# Reading a nanobody's interface with a STAS domain

The starting design is a nanobody that sits across a strand and a neighbouring helix of its target, a STAS domain-containing protein from Streptomyces.

Target sequence: MRWESETFVQVRRHSRVFEVVVRGEIDYDESDLLGAAWDEADEYDMPATVVDLTGLTFGDSQLLRSLLDARRRHQANGRVFVLLGPLQESVTRLLTISGTLEHFTLTNSRAEAVRTTGGW

Starting nanobody: EVQLVESGGGLVQPGGSLRLSCAASGFTITSGTIGWFRQAPGQEREFVALITGRVGSTDYSDSAKGRFTISRDNAKNTVYLQMNSLKPEDTGVYFCAAALYIVFGTRTDLYDYWGQGTQVTVSS

Structure prediction before any mutation:
Amino acid sequence: MRWESETFVQVRRHSRVFEVVVRGEIDYDESDLLGAAWDEADEYDMPATVVDLTGLTFGDSQLLRSLLDARRRHQANGRVFVLLGPLQESVTRLLTISGTLEHFTLTNSRAEAVRTTGGW
Amino acid sequence: EVQLVESGGGLVQPGGSLRLSCAASGFTITSGTIGWFRQAPGQEREFVALITGRVGSTDYSDSAKGRFTISRDNAKNTVYLQMNSLKPEDTGVYFCAAALYIVFGTRTDLYDYWGQGTQVTVSS
């Protein structure tokens, strides 16, 4: 990440949902950004977290590890953890090839995410 | 209205230290993000460090890592940048900037409010 980074993570808080919006690429250098977002999610302790991955253009094993870590944290205290797509093809492939896609609750529209979390 | 006031700049020899302060008013710093940026003459503003959210997570530019520490005093609604091992390349105007939301990002357009800046000069 030597040049100006296009990657950012933004948090939006709603009444029930901690929304994490991810844009750009996530690899080794950006893995700490997601961990920091999970720390904020834990601190606010809202009933659900929705991770908006629609603007994520690339991810590798670091993205995968981070998403699995977030899921584990949420399961540990009964918080709902939902991914919001549609995912870009490269990200879908990562999750599919690794055999981890079924470990996540994936929704492909905001309306579906709202239904899945019981409201925002 | 949101206001950010920087202080603590000055002239220092290479290897020296300075602590910058950014006093914020008009919003609570734990509800958003404070970043430090710097600008050398003829250059664009460059990200230095940020602190964000209730946890107070931080991020640093490559040039700042290991030398600079961002921190905050929530009771005073103030963010600090401790700059150690200063080099001539660190010379510039240092701005604090704010976003009224939690963000982990280094782009200037993510930050809506800016201070007037404080000059840091590192010269032998």

Residues are numbered sequentially along each chain, not by an antibody scheme. In the binder's CDR3 loop, Ile102 and Phe104 make backbone-to-backbone hydrogen bonds with Val11 and Val9 of the target strand. In CDR2, Arg54 and Val55 lie against the target helix around Glu40. Every structure and every change in binding described here is a prediction, with no measurement behind it.

## CDR3 along the strand

Q: Binder Val103 rests against target Gln10. What does the replacement V103T do?

A: The design ranks far worse, so the starting nanobody remains the running best. Thr103 only grazes target Val9, and binder Leu110 loses its contact with target Phe8. Threonine has valine's shape with a hydroxyl in place of a methyl, and here that polar group apparently finds no partner.

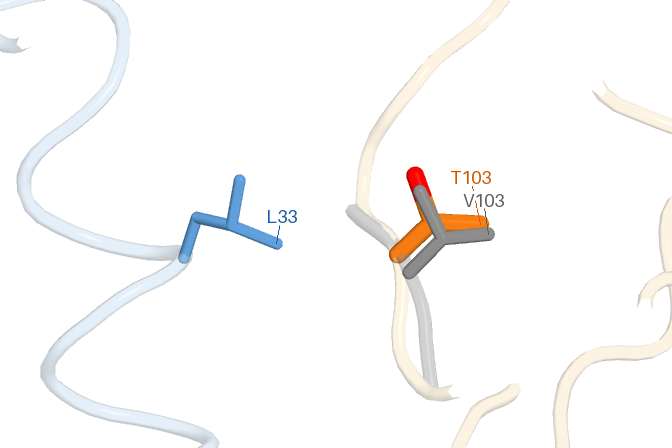
V103T near target Leu33, with the old binder laid onto the new pose, the old side chain in gray, the new in orange and the target residue in blue. Here and below, any dashes link polar atoms that lie close in one sampled model; the text follows the consensus of the predictions, so the two can differ.

Q: Binder Tyr101 also lies against target Gln10, while binder Thr106 brushes target Ser5. How does Y101H/T106S fare?

A: It ranks better and becomes the running best. His101 lightly touches target Val11, and Ser106 has no lasting contact. Binder Ile102 gains target Glu40, while binder Val103 loosens from Gln10. The smaller side chains may let the loop settle differently, but neither replacement can be credited alone.

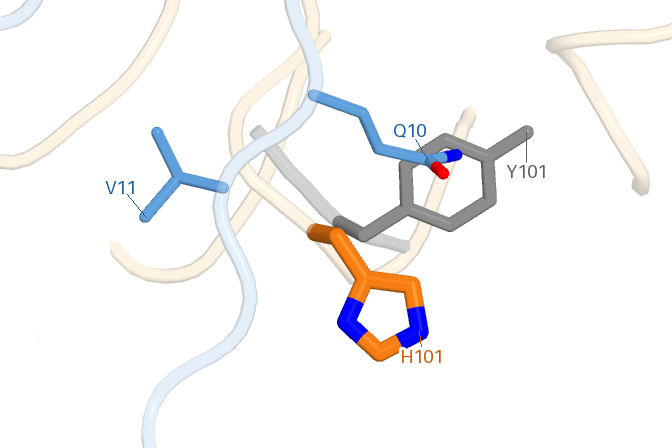
Y101H with target Gln10 and Val11.

Q: Binder Val103 now only skims target Val9 and Gln10. What happens with V103T in this setting?

A: By the model, the design is more likely to bind, and Thr103 is carried forward. It hydrogen-bonds to target Gln10, which probably repays the cost of taking a hydroxyl out of water. The same replacement has given opposite results, so its value depends on the surrounding loop.

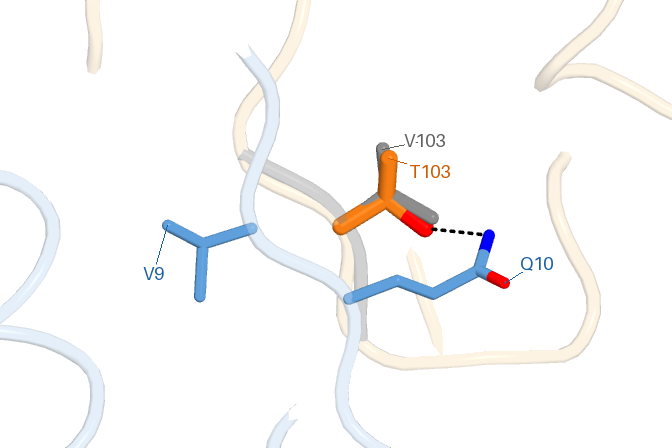
V103T with target Val9 and Gln10.

## CDR1 and CDR2 around the helix and target Arg13

Q: Binder Arg54 lies against target Glu43 and Tyr44, makes a backbone hydrogen bond to Glu40, and sits near the like charge of Arg13. Where does R54Y land?

A: It ranks worse, and arginine stays. Tyr54 keeps the helix contacts and removes the charge pairing, but binder Val55 loses target Glu43. The rigid ring may crowd its neighbour.

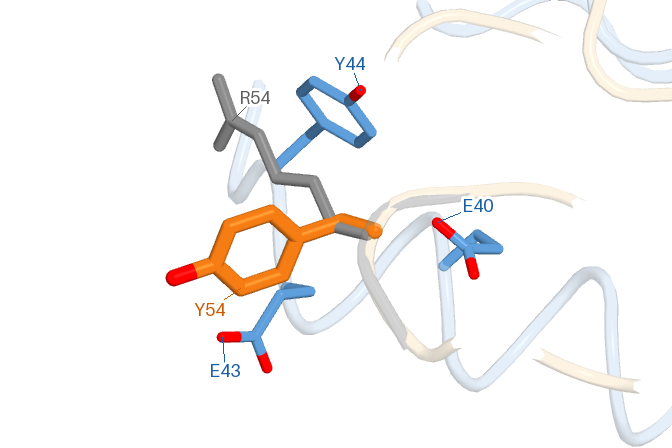
R54Y with target Glu40, Glu43 and Tyr44.

Q: Binder Ser31 grazes target Arg13, and binder Ser57 grazes target Ala36 and Glu40. What comes of S31Q/S57R?

A: The model finds this design far less likely to bind, and it is dropped. Gln31 brushes target Arg13 and Tyr44, Arg57 settles against target Ala36, and binder Val55 again loses Glu43. Longer side chains may disturb the fit on the helix, though either replacement could be responsible.

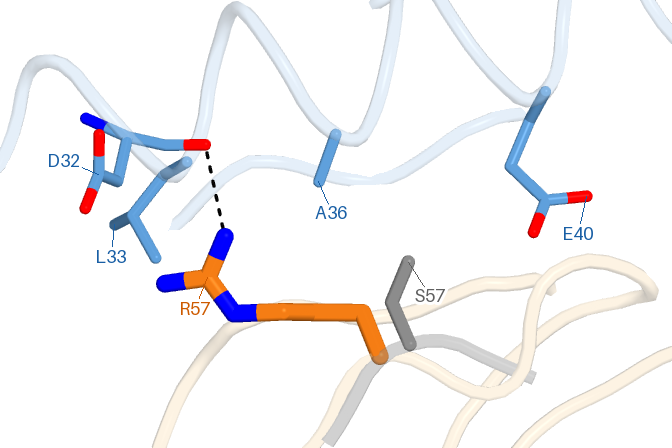
S57R with target Asp32, Leu33, Ala36 and Glu40.

Q: Starting from the same serines and their light contacts, what about S31Y/S57V?

A: This pair also ranks far worse, so both serines remain. Tyr31 lies against target Arg13, Val57 meets target Ala36, and binder Arg54 is no longer close to Arg13. These changes look favorable and do not explain the result.

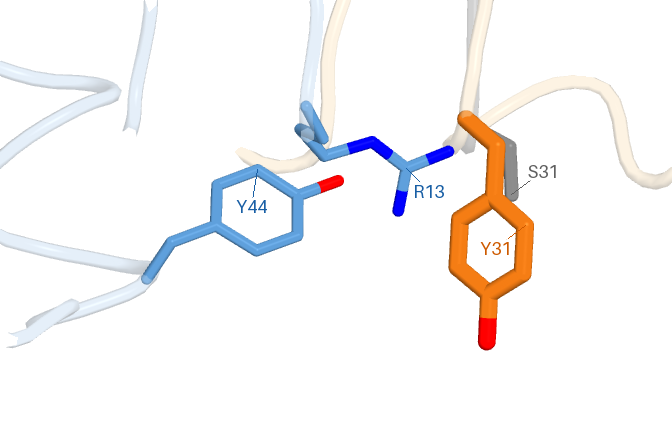
S31Y with target Arg13 and Tyr44.

## Between strand and helix

Q: The ring of binder Phe104 sits among target Val9, Leu33, Ala36 and Ala37. What is the effect of F104W?

A: The design ranks better and takes over as the running best. Trp104 keeps those contacts and the backbone bond to Val9, and also reaches target Val11 and Glu40. Elsewhere, hydrogen bonds appear from binder Arg54 to target Tyr44 and from binder His101 to the backbone of target Val11. The larger indole probably fills this mostly hydrophobic groove more completely.

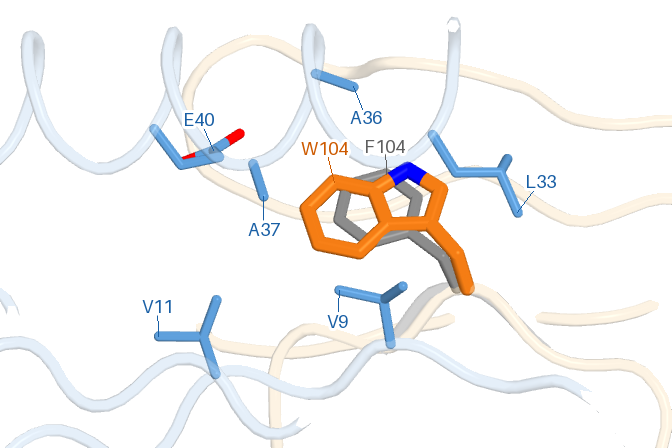
F104W with target Val9, Val11, Leu33, Ala36, Ala37 and Glu40.

## On either side of the groove

Q: Binder Arg54 now has that hydrogen bond to target Tyr44 alongside its earlier contacts. How does R54I compare?

A: It ranks about the same and is not kept. Ile54 preserves the backbone bond to target Glu40 and the contacts with Glu43 and Tyr44. Losing the Tyr44 hydrogen bond may be offset by relief from repulsion near target Arg13.

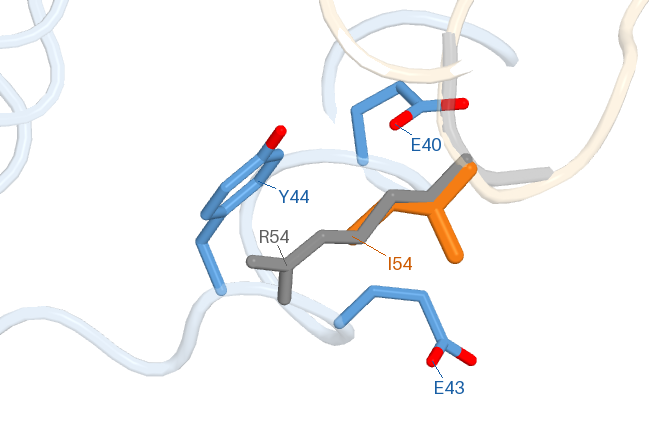
R54I with target Glu40, Glu43 and Tyr44.

Q: Binder Leu110 leans on target Phe8. What follows from L110V?

A: Binding becomes far less likely, by the model, and leucine is retained. Val110 still meets Phe8, but binder His101 loses target Arg12 and its bond to Val11, and binder Thr103 trades its bond to target Gln10 for one to the Val9 backbone. The loop may have to shift for the shorter side chain to reach the ring.

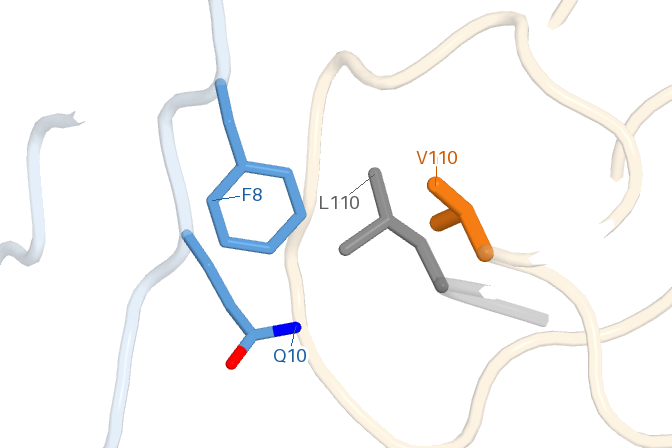
L110V with target Phe8 and Gln10.

Q: Binder Arg54 hydrogen-bonds to target Tyr44 and has a backbone bond to target Glu40. What does R54P bring?

A: It ranks worse and is set aside. Pro54 touches target Glu40, Glu43 and Tyr44, but both bonds are gone. Since isoleucine manages without the Tyr44 bond, the likelier cause is the backbone, where proline has no amide hydrogen to donate and restricts the loop's shape.

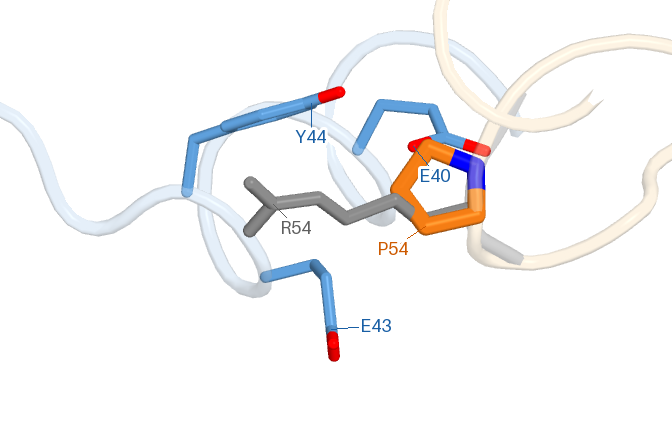
R54P with target Glu40, Glu43 and Tyr44.

Q: Binder Ile102 pairs its backbone with target Val11 and nestles against Val11, Glu40 and Tyr44. How does I102V turn out?

A: The ranking hardly moves, and isoleucine stays. Val102 gives up only Tyr44, which suggests that this contact adds little.

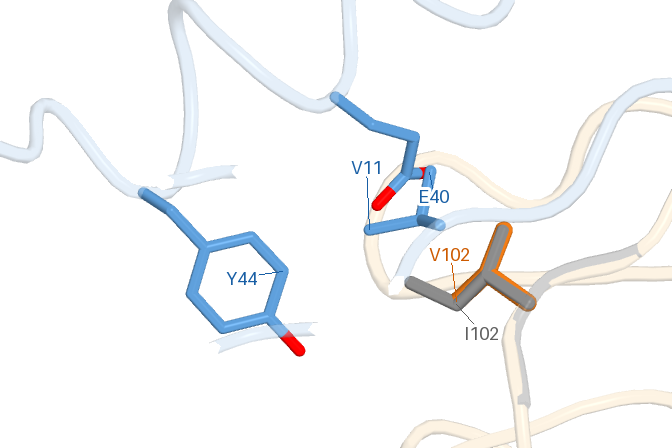
I102V with target Val11, Glu40 and Tyr44.

Q: Binder Gly56 makes glancing contact with target Glu40. What about G56A?

A: The design is about as likely to bind, by the model, so the running best is unchanged. Ala56 makes the same faint contact, and its methyl seems neither to fill a space nor to clash.

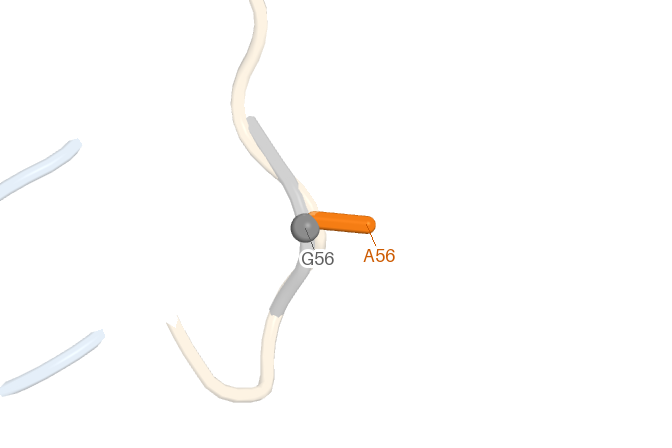
G56A, with no target residue near enough to draw.

Q: Binder Thr103 hydrogen-bonds to target Gln10. What does a round with T103F show?

A: It ranks far worse, leaving threonine in place. Phe103 lies against target Phe8 and Gln10 without that bond. Binder His101 loses target Arg12 and its bond to Val11, and binder Ile102 loses target Glu40. The bulky ring probably displaces its neighbours.

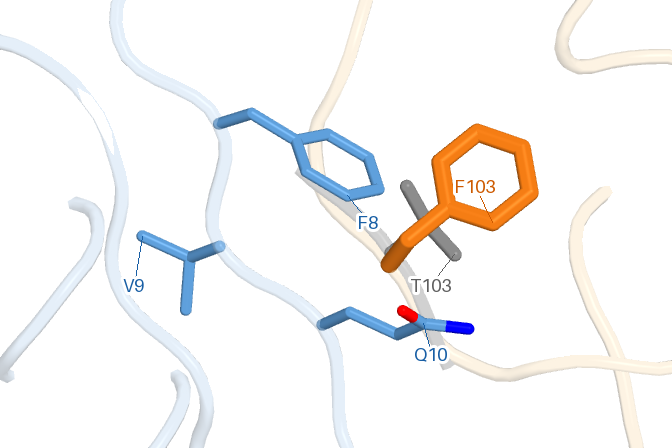
T103F with target Phe8, Val9 and Gln10.

Q: Binder His101 contacts target Gln10 and Arg12 and hydrogen-bonds to the Val11 backbone. How does H101M fare?

A: It comes out roughly level, and histidine is kept. Met101 covers Gln10 and Arg12 without the hydrogen bond, so fitting that surface may matter more than the bond does.

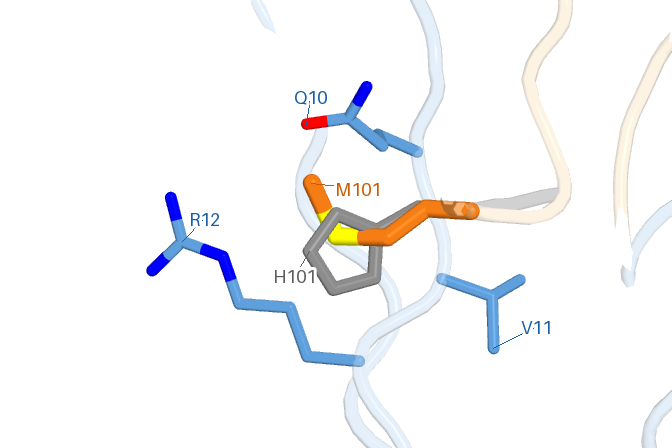
H101M with target Gln10, Val11 and Arg12.

## CDR2 at target Glu40

Q: Binder Gly53 just brushes target Glu40. What happens with G53M?

A: By the model it is less likely to bind, and glycine remains. Met53 finds no stable contact. Binder Arg54 moves away from target Arg13, loses its bonds to Glu40 and Tyr44, and forms a salt bridge with Glu43, while binder Thr52 gains a hydrogen bond to Glu40. Glycine's small size or backbone freedom probably supports the original loop shape.

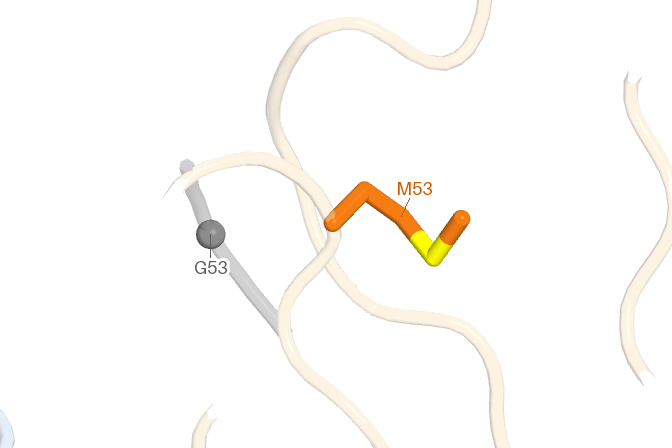
G53M, with the old binder laid onto the new pose and no target residue near enough to draw.

Q: Binder Val55 rests on target Asp39, Glu40 and Glu43, with a backbone bond to Glu40. Where does V55N land?

A: It ranks about the same and is not adopted. Asn55 keeps the backbone bond and adds hydrogen bonds to target Glu40 and the Asp39 backbone, but loses Glu43. Binder Trp104 loses target Val11, and binder Arg54 is no longer near target Arg13. The polar gains may roughly balance the lost packing.

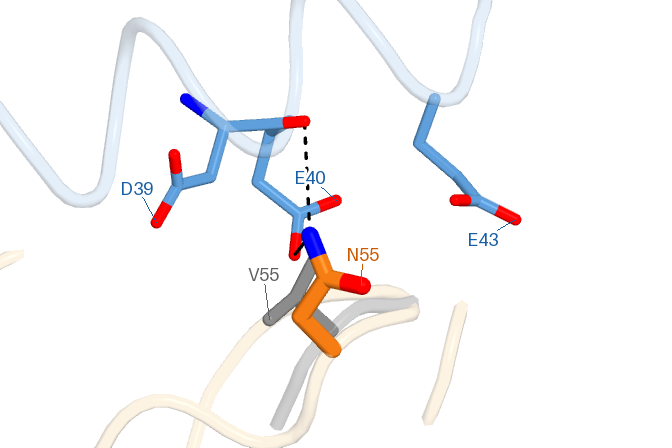
V55N with target Asp39, Glu40 and Glu43.

## The whole interface

The best design overall carries Y101H/V103T/F104W/T106S. It ranks far better than the start, and its interface is predicted with confidence.

Final nanobody: EVQLVESGGGLVQPGGSLRLSCAASGFTITSGTIGWFRQAPGQEREFVALITGRVGSTDYSDSAKGRFTISRDNAKNTVYLQMNSLKPEDTGVYFCAAALHITWGSRTDLYDYWGQGTQVTVSS

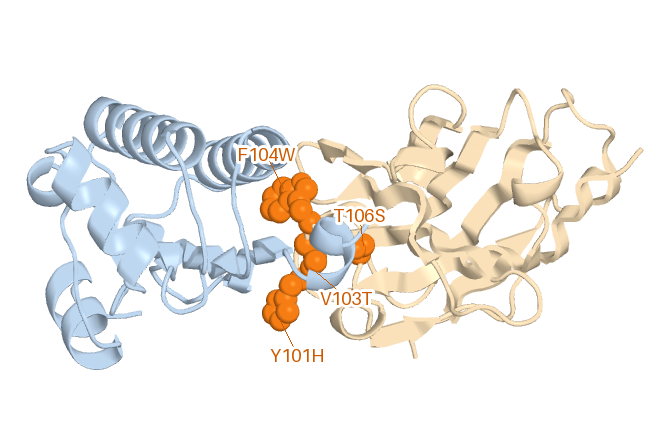
The final complex, with the target in pale blue, the binder in pale orange and the side chains that differ from the start as orange spheres.

The predictions favor a binder whose CDR3 backbone pairs with target Val9 and Val11 and whose position 104 sets a large aromatic side chain, tryptophan over phenylalanine, between strand and helix. Binder position 102 accepts isoleucine or valine, and 101 accepts histidine or methionine. Position 103 favors a small hydrogen-bonding threonine facing target Gln10, though that benefit appears only with Y101H/T106S in place. Position 110 favors the reach of leucine toward target Phe8.

At the helix, they favor a CDR2 that keeps the backbone bonds from positions 54 and 55 to target Glu40. The side chains have some freedom, with arginine or isoleucine at 54 and valine or asparagine at 55.

They argue against tyrosine or proline at binder position 54, methionine at 53, phenylalanine at 103, valine at 110, and enlarging the serines at 31 and 57 together. Against this target, an added contact is most promising when the neighbouring residues keep theirs.